Engineer: A methionine sits in a loop of our target, a DUF2147 domain-containing protein from Pseudomonadota, and the starting antibody Fv is modelled against it.

Target sequence: MIKFKLPALFLSIAMLAACGQSGSEYVGKWVSTKNEKNTMVIDRNGDGFMVRISETSFLTGKPRNRNFPATLEDGLLHFSVGMGEVTLAVDEATGHLTGGNADYKKQDE

Starting Fv: VH: QVQLVQSGAEVKKPGASVKVSCKAFGYFFSIQPMHWVRQAPGQGLEWVGWINPSSGKTNYAQKFQGRVTMTRDTSISTAYMELSRLRSDDTAVYYCARQSDEYPVPLIWGQGTMVTVSS VL: DIQMTQSPSSVSASVGDRVTIACRASESISNYLNWYQQRPGKAPQLLIYAADNLVSGVPSRFSGSGSGTDFTLTINSLQPEDFATYYCQQSLSTPWTFGGGTKLEIK

Folding the sequences together gives this model.
């Protein structure tokens, strides 16, 4: 007589796995609230993240793309841009990606 | 928006040194040089030099070689220019300017720092 | 060092006028010539790079021309905000050098 046990343990494991993914709130496509042509795509990259930025050039007015490896520290996303470090956070009240004077809204999936 | 904010005006005596700071606000997705340019009262623009923020490498106009030191602190997004053995003809507004990524030209300018050298 | 010579040193003009400003390099700089506008008490602002390319957001009444040693900035139909000092600058080789400036004054 074969008895199958489902899914309380399975549900518990799934909940623990979801809670174990630090920085999931950063992953996705983000669009600037100040200029809809400016975007960030944030993906996981090994133990950290890759921030892929498409911006309008101040010089040419044309789009350009750059990629920055980033790390999560104390819930904040950090990456270097030559002269300094950018720190990004997801604002709990708005759900926007913020940092410096940047303000990006997550694009729906 | 990206901007450069410089330290406040300075009054110095001849023979002293001055260190001007230039802090980047907003995010800068650039590794291009930070330039320093000065302008004496009522005069034109004079290039002092640049610093590569990634390497710390510098290039100074020969006129300032031996008296100028450009540095940066990447942890606070700040560049510095120090000018030593000041004399009255060093009285000027000192600007920092970030070079464009696409072309070798200063694009984003700080507001300037007045340095006055007087007895 | 590459010397940059601007002319005229000043010009008096009215709103609606066309103004041309000349810049000459002491040796060929190809198209490595840039133009700046500086209003009194303000930092310079880049208008034109690589001789004839308008910076994004600069009004189309501004144009640049030239290559080699001789360059021109043209302002068509002057506006009140155009009364400023204009500088050319070479970026071919260090030290980067500026022209002496051209002060554009309202008549």
């Amino acid at each position: 007589m074969i008895k199958f046990k489902l899914p309380a343990l399975f549900l518990s494991i799934a909940m623990l796995a979801a809670c174990g993914q630090s920085g999931s709130e950063y992953v996705g496509k983000w669009v600037s609230t100040k200029n809809e042509k400016n975007t960030m795509v944030i993906d996981r990259n090994g133990d950290g993240f890759m921030v892929r930025i498409s911006e309008t050039s101040f010089l040419t007015g044309k789009p350009r793309n750059r990629n920055f490896p980033a790390t999560l520290e104390d819930g904040l996303l950090h990456f270097s841009v030559g002269m300094g470090e950018v720190t990004l956070a997801v604002d709990e009240a708005t759900g926007h990606l913020t940092g410096g004077n940047a303000d990006y809204k997550k694009q729906d999936e | 928006q990206v901007q450069l904010v410089q330290s406040g005006a300075e009054v110095k005596k001849p023979g002293a040194s001055v260190k001007v700071s230039c802090k980047a606000f907003g995010y800068f997705f650039s590794i291009q040089p930070m330039h320093w340019v000065r302008q004496a009262p009522g005069q034109g623009l004079e290039w002092v030099g640049w610093i590569n923020p990634s390497s710390g490498k510098t290039n100074y106009a020969q006129k300032f070689q031996g008296r100028v030191t450009m540095t940066r602190d990447t942890s606070i997004s700040t560049a510095y220019m120090e000018l030593s053995r000041l004399r009255s003809d060093d009285t000027a507004v000192y600007y920092c300017a970030r070079q464009s990524d696409e072309y070798p030209v200063p694009l984003i300018w700080g507001q300037g720092t007045m340095v006055t050298v007087s007895s | 060092d590459i010397q940059m010579t601007q002319s005229p040193s000043s010009v008096s003009a009215s709103v609606g006028d066309r103004v041309t400003i000349a810049c000459r390099a002491s040796e060929s700089i190809s198209n490595y010539l840039n133009w700046y506008q500086q209003r009194p008490g303000k930092a310079p602002q880049l208008l034109i790079y690589a001789a004839d390319n308008l910076v994004s957001g600069v009004p189309s009444r501004f144009s640049g021309s030239g290559s080699g040693t001789d360059f021109t900035l043209t302002i068509n139909s002057l506006q009140p905000e155009d009364f400023a000092t204009y500088y050319c600058q070479q970026s071919l080789s260090t030290p980067w050098t500026f022209g002496g400036g051209t002060k554009l004054e309202i008549k």

What holds them together?

Analyst: Nothing here is a binding measurement; the structures and outcomes are all computed predictions. Numbering is sequential along each chain, with HC and LC marking the antibody's heavy and light chains. Target Met83 meets several HC residues, and CDR-H1 aromatics lie on nearby strands. Acidic CDR-H3 residues pair with target Arg64 and Arg66, while both chains touch the target loop around Leu59.

Engineer: We begin with HC p.Ser54Tyr + p.Arg98Phe + p.Asp101Tyr. What do those replace?

Analyst: HC Ser54 grazes target Gly82, HC Arg98 rests on target Met83, and HC Asp101 forms salt bridges to both arginines. Predicted binding is far weaker, so the starting design remains the baseline. The variant cannot be placed reliably, though losing the salt bridges is a plausible cost.

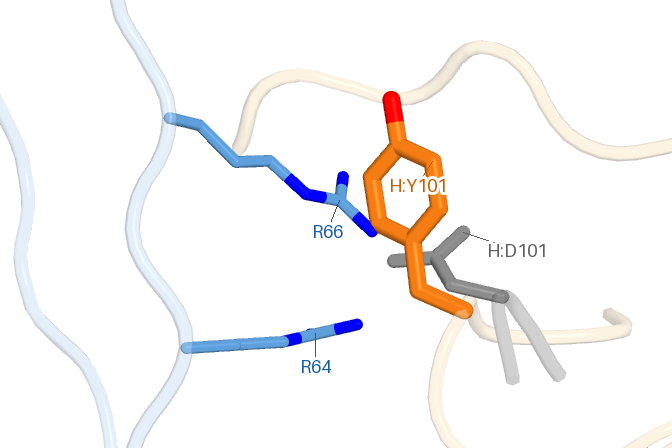
HC p.Asp101Tyr is overlaid on the earlier pose near target Arg64 and Arg66, with the old side chain gray, the new one orange and target residues blue. Only one of the repeated predictions is pictured each time, with dashes for its possible hydrogen bonds; the text goes by what most predictions agree on, which may be fewer bonds.

Engineer: What about HC p.Ile31Ala + p.Pro33Tyr in CDR-H1?

Analyst: HC Ile31 lies against target Gly82, and HC Pro33 has no stable partner. The modelled interface improves, and this becomes the baseline. The pose shifts: HC Ala31 touches target Val81 and makes a backbone hydrogen bond with target Met83, which HC Tyr33 also contacts. HC Phe28 gains target Ile53 and Val81. A smaller residue may let the backbones approach while the ring covers the methionine, but neither swap is tested alone.

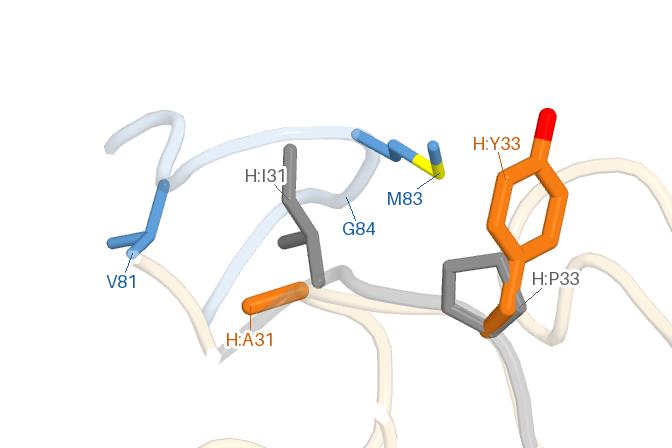
HC p.Ile31Ala + p.Pro33Tyr appear with target Val81, Met83 and Gly84, with the old binder overlaid on the new pose.

Engineer: And HC p.Ser30Thr + LC p.Asp52Ser?

Analyst: HC Ser30 shares a backbone hydrogen bond with target Gly84, while LC Asp52 in CDR-L2 makes no lasting contact. The pair is superior by the score and is carried forward. HC Thr30 keeps that bond and adds one to the backbone of target Glu85. This may explain the gain, although LC Ser52, still without a partner, could help by removing a charge.

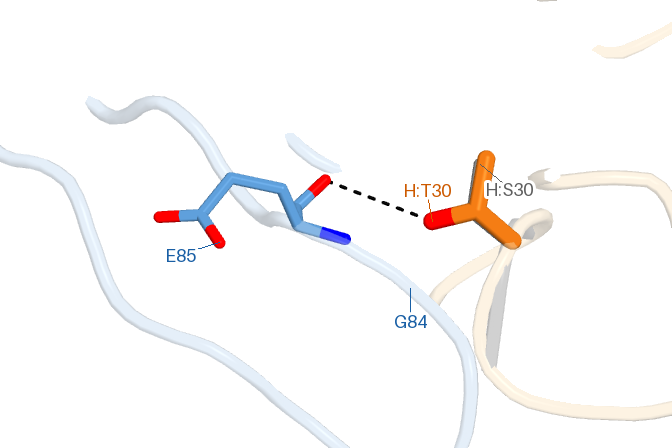
HC p.Ser30Thr is shown beside target Gly84 and Glu85.

Engineer: How does HC p.Thr30His + p.Glu102Ser fare?

Analyst: HC Thr30 makes those two bonds, and HC Glu102 in CDR-H3 hydrogen-bonds to target Ser57 and pairs with target Arg64. The round is predicted to be severely damaging and is dropped. No dependable pose emerges. Serine cannot replace a salt bridge, and histidine may fit poorly against the target backbone.

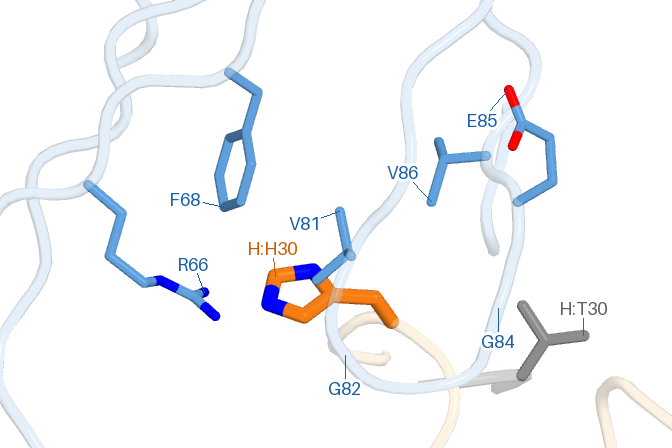
HC p.Thr30His is overlaid on the earlier pose among target residues including Gly84, Glu85 and Val86.

Engineer: What happens with HC p.Gln32Phe + p.Met34Ile + p.Tyr103Phe?

Analyst: In CDR-H1, HC Gln32 brushes target Met83, and HC Met34 now has no regular contact. HC Tyr103 in CDR-H3 just reaches target Leu59. Predicted binding is stronger, and all three swaps join the baseline. The new residues themselves hardly engage the target, but HC Phe28 trades target Ile53, Val81 and Gly100 for Met40, Leu88 and Gly99. The benefit may be indirect, through a better seat for that ring.

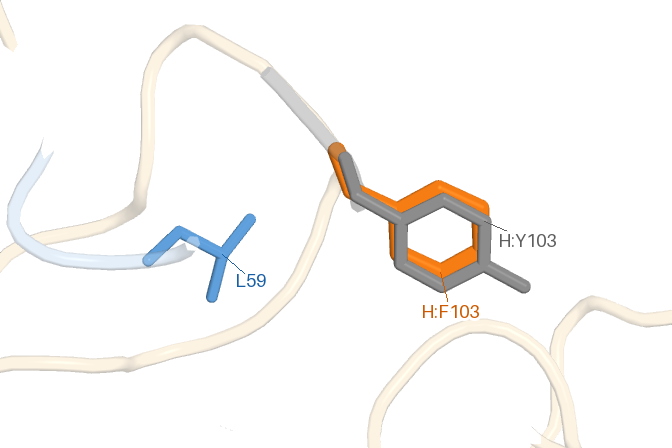
HC p.Tyr103Phe is drawn with target Leu59.

Engineer: Next comes HC p.Tyr27Arg + p.Thr30Asn + p.Ile108Leu. What changes?

Analyst: HC Tyr27 in CDR-H1 skims target Gly99, Asn101 and Ala102, HC Thr30 bonds to target Glu85, and HC Ile108 in CDR-H3 contacts target Phe58. The modelled interface deteriorates, so the baseline stands. HC Arg27 gains a salt bridge to target Glu55 and a hydrogen bond to target Tyr104. However, HC Asn30 loses threonine's bond, HC Leu108 leaves target Phe58, and HC Phe28 slips off target Leu88 and Gly99. These losses apparently outweigh the gains.

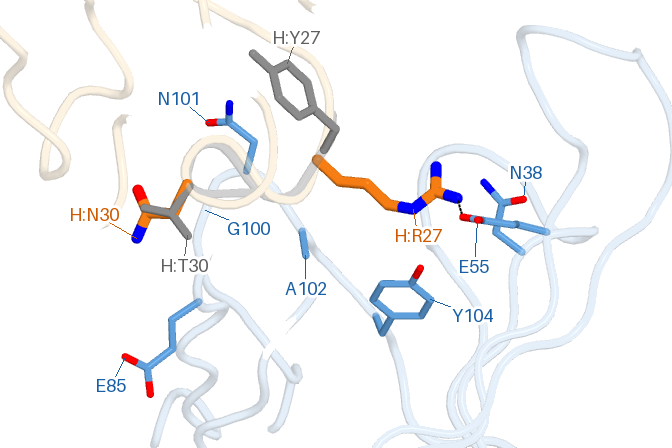
HC p.Tyr27Arg + p.Thr30Asn are shown with target residues including Glu55, Glu85 and Tyr104.

Engineer: And HC p.Tyr27Val + HC p.Thr30Lys + LC p.Tyr49Ala?

Analyst: The HC residues start with the same contacts, and LC Tyr49, in the framework, leans on target Leu59. This variant is far inferior by the score and is set aside. Its pose is too uncertain to explain why, though alanine would offer the leucine much less surface.

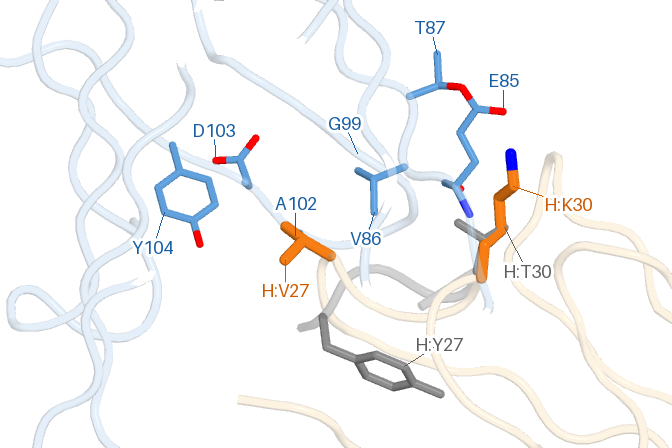
HC p.Tyr27Val + p.Thr30Lys are overlaid on the earlier pose near target Glu85, Val86, Ala102 and Tyr104.

Engineer: Within CDR-H3, what does HC p.Ser100Ile + p.Asp101Ala do?

Analyst: HC Ser100 lightly touches target Leu59, and HC Asp101 pairs with target Arg64 and Arg66. Predicted binding is much weaker, and neither swap stays. HC Ile100 does settle against the leucine, but HC Ala101 forms no salt bridge. Extra hydrophobic contact seems a poor exchange for a charge that matches both arginines.

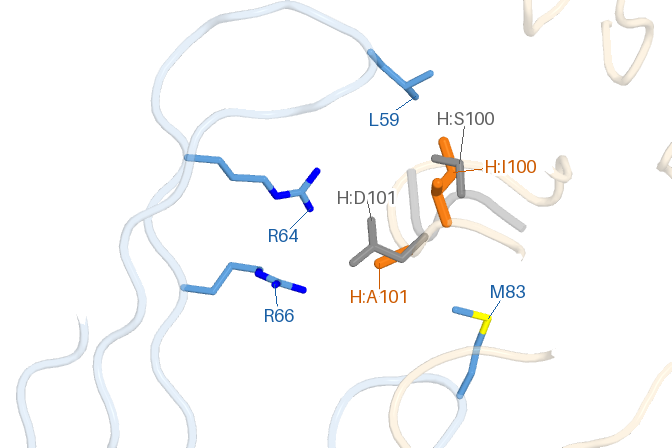
HC p.Ser100Ile + p.Asp101Ala appear with target Leu59, Arg64, Arg66 and Met83.

Engineer: How about HC p.Ser54Lys + HC p.Ile108Leu + LC p.Ser56Trp?

Analyst: HC Ser54 in CDR-H2 now sits on target Gly84 and bonds to the backbone of target Glu85. HC Ile108 touches target Phe58. LC Ser56 in CDR-L2 meets target Thr60 and bonds backbone to backbone with target Leu59. The modelled interface deteriorates sharply, leaving the baseline unchanged. HC Lys54 exchanges the backbone bond for a salt bridge to target Glu85, HC Leu108 loses its contact, and LC Trp56 adds target Gly61. Small residues may suit these close approaches better, but the contacts do not readily explain so large a drop.

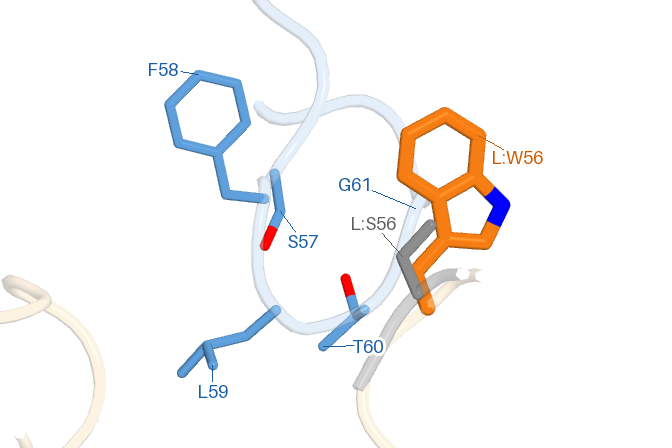
LC p.Ser56Trp is shown along target Ser57 through Gly61.

Engineer: What comes of HC p.Phe28Val + p.Thr30Asn?

Analyst: HC Phe28 nestles among target Met40, Val86, Leu88, Gly99, Ala102 and Tyr104, and HC Thr30 bonds to the target backbone. The pair is predicted to be highly damaging and is discarded. HC Val28 retains only target Val86, and HC Asn30 again misses the bond. Valine is probably too small for this hydrophobic patch, though both swaps may contribute.

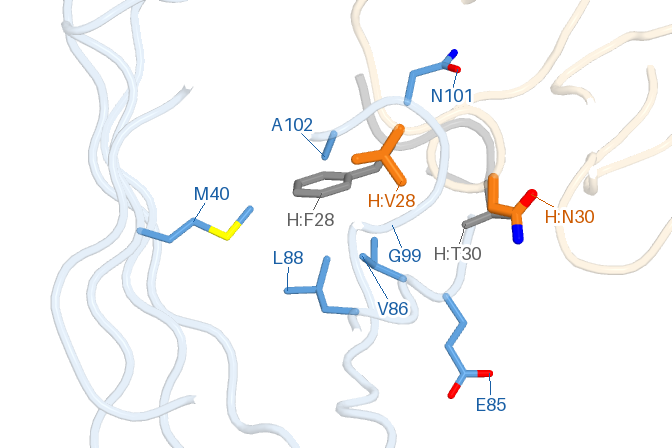
HC p.Phe28Val + p.Thr30Asn are drawn with target residues including Met40, Glu85, Val86 and Leu88.

Engineer: And LC p.Tyr49Met + p.Ser56Phe?

Analyst: Both original residues engage target Leu59, and LC Ser56 also touches target Thr60. The result is inferior by the score and is not kept. Those contacts survive, and LC Phe56 adds target Gly61, but HC Gly26 loses a backbone bond to target Asn101. The local contacts give no clear cause.

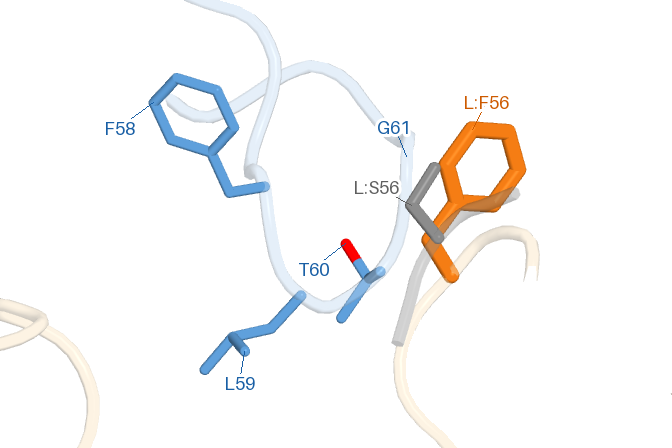
LC p.Ser56Phe appears beside target Phe58, Leu59, Thr60 and Gly61.

Engineer: What is the prediction for HC p.Tyr33Met + p.Ser54Tyr?

Analyst: HC Tyr33 covers target Met83, and HC Ser54 engages target Gly84 and the backbone of Glu85. Predicted binding is weaker, so the baseline holds. HC Met33 has no persistent contact, while HC Tyr54 hydrogen-bonds to target Glu85 but no longer to its backbone. Losing either the ring's packing or the backbone bond could be responsible.

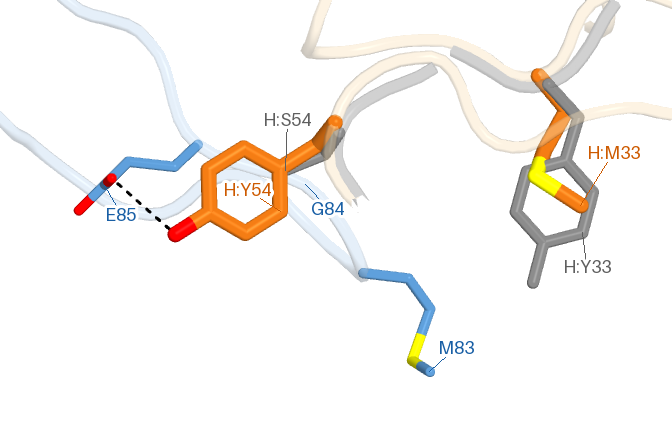
HC p.Tyr33Met + p.Ser54Tyr are shown with target Met83, Gly84 and Glu85.

Engineer: How does HC p.Phe28Tyr + HC p.Glu102Asp + LC p.Tyr49Phe compare?

Analyst: HC Phe28 occupies the hydrophobic patch, HC Glu102 holds target Ser57 and Arg64, and LC Tyr49 contacts target Leu59. The modelled interface deteriorates greatly, and the swaps are dropped. HC Asp102 and LC Phe49 keep the main interactions. HC Tyr28 hydrogen-bonds to target Tyr104 but loses target Leu88 and Gly99, suggesting that a hydroxyl unseats the ring, although that swap is not isolated.

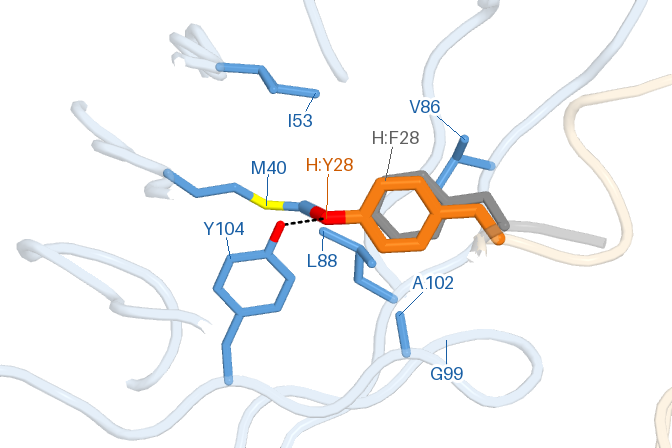
HC p.Phe28Tyr is drawn among target residues including Met40, Leu88, Gly99 and Tyr104.

Engineer: What about HC p.Thr30Leu + p.Phe103Tyr?

Analyst: HC Thr30 bonds to the backbone of target Glu85, and HC Phe103 grazes target Leu59. By the score this is far inferior to the baseline, which stays. HC Leu30 touches the glutamate without a hydrogen bond. HC Phe28 leaves target Met40, Leu88 and Gly99 for Ile53 and Gly100, largely undoing its earlier move. Both changes plausibly hurt.

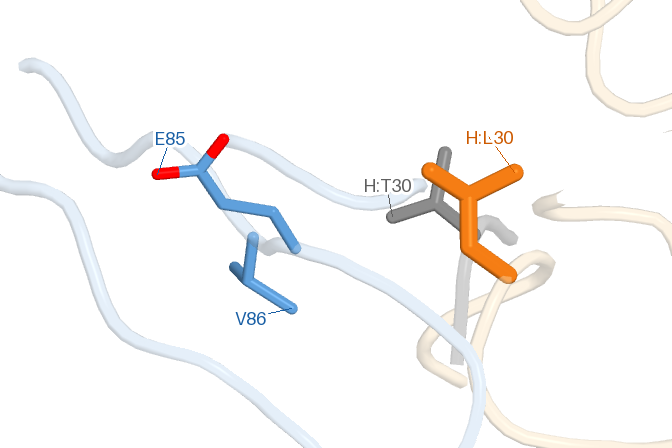
HC p.Thr30Leu appears with target Glu85 and Val86.

Engineer: And HC p.Asn52Val + LC p.Ile29Val + LC p.Asn53Asp?

Analyst: HC Asn52 in CDR-H2 hydrogen-bonds to the backbone of target Met83. LC Ile29 in CDR-L1 and LC Asn53 in CDR-L2 have no stable target partners. The round is predicted to be advantageous and becomes the baseline. HC Val52 only brushes target Met83, and the LC positions remain unengaged, but HC Phe32 now lies against the methionine. That packing may repay the lost bond, though no single swap can take the credit.

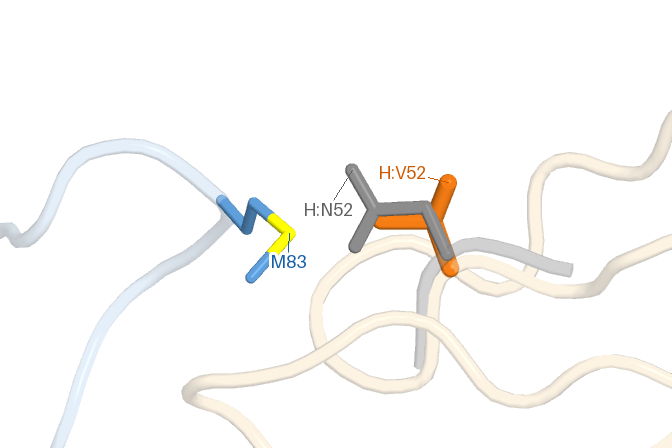
HC p.Asn52Val is shown next to target Met83.

Engineer: Which design comes out best overall?

Analyst: That one, which is far superior to the start by the score and has a confidently predicted interface. It carries HC p.Ser30Thr + p.Ile31Ala + p.Gln32Phe + p.Pro33Tyr + p.Met34Ile + p.Asn52Val + p.Tyr103Phe and LC p.Ile29Val + p.Asp52Ser + p.Asn53Asp.

Final Fv: VH: QVQLVQSGAEVKKPGASVKVSCKAFGYFFTAFYIHWVRQAPGQGLEWVGWIVPSSGKTNYAQKFQGRVTMTRDTSISTAYMELSRLRSDDTAVYYCARQSDEFPVPLIWGQGTMVTVSS VL: DIQMTQSPSSVSASVGDRVTIACRASESVSNYLNWYQQRPGKAPQLLIYAASDLVSGVPSRFSGSGSGTDFTLTINSLQPEDFATYYCQQSLSTPWTFGGGTKLEIK

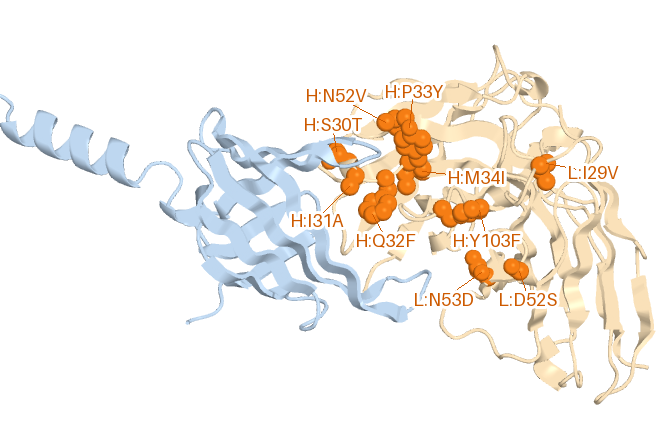
The whole final complex shows the target in pale blue and the binder in pale orange, with side chains that differ from the start as orange spheres.

Engineer: So what does this target want from a binder?

Analyst: The predictions favor phenylalanine at HC 28, seated against target Met40, Val86 and Leu88, and aromatics at HC 32 and 33 around target Met83. They favor small hydroxyl side chains, HC Thr30 and Ser54, bonding to the backbone of target Glu85, and the acids HC Asp101 and Glu102 facing the target's arginines. Target Phe58 and Leu59 take hydrophobic cover from HC Leu107, HC Ile108 and LC Tyr49, with LC Ser56 supplying a backbone bond.

Since swaps always come in groups, the cautions are inferences. The predictions argue against shrinking or hydroxylating HC Phe28, exceeding threonine's size at HC 30, removing the CDR-H3 acids, or adding bulk at HC 54 or LC 56. In these models, a new salt bridge does not rescue a design that gives up established packing and backbone bonds.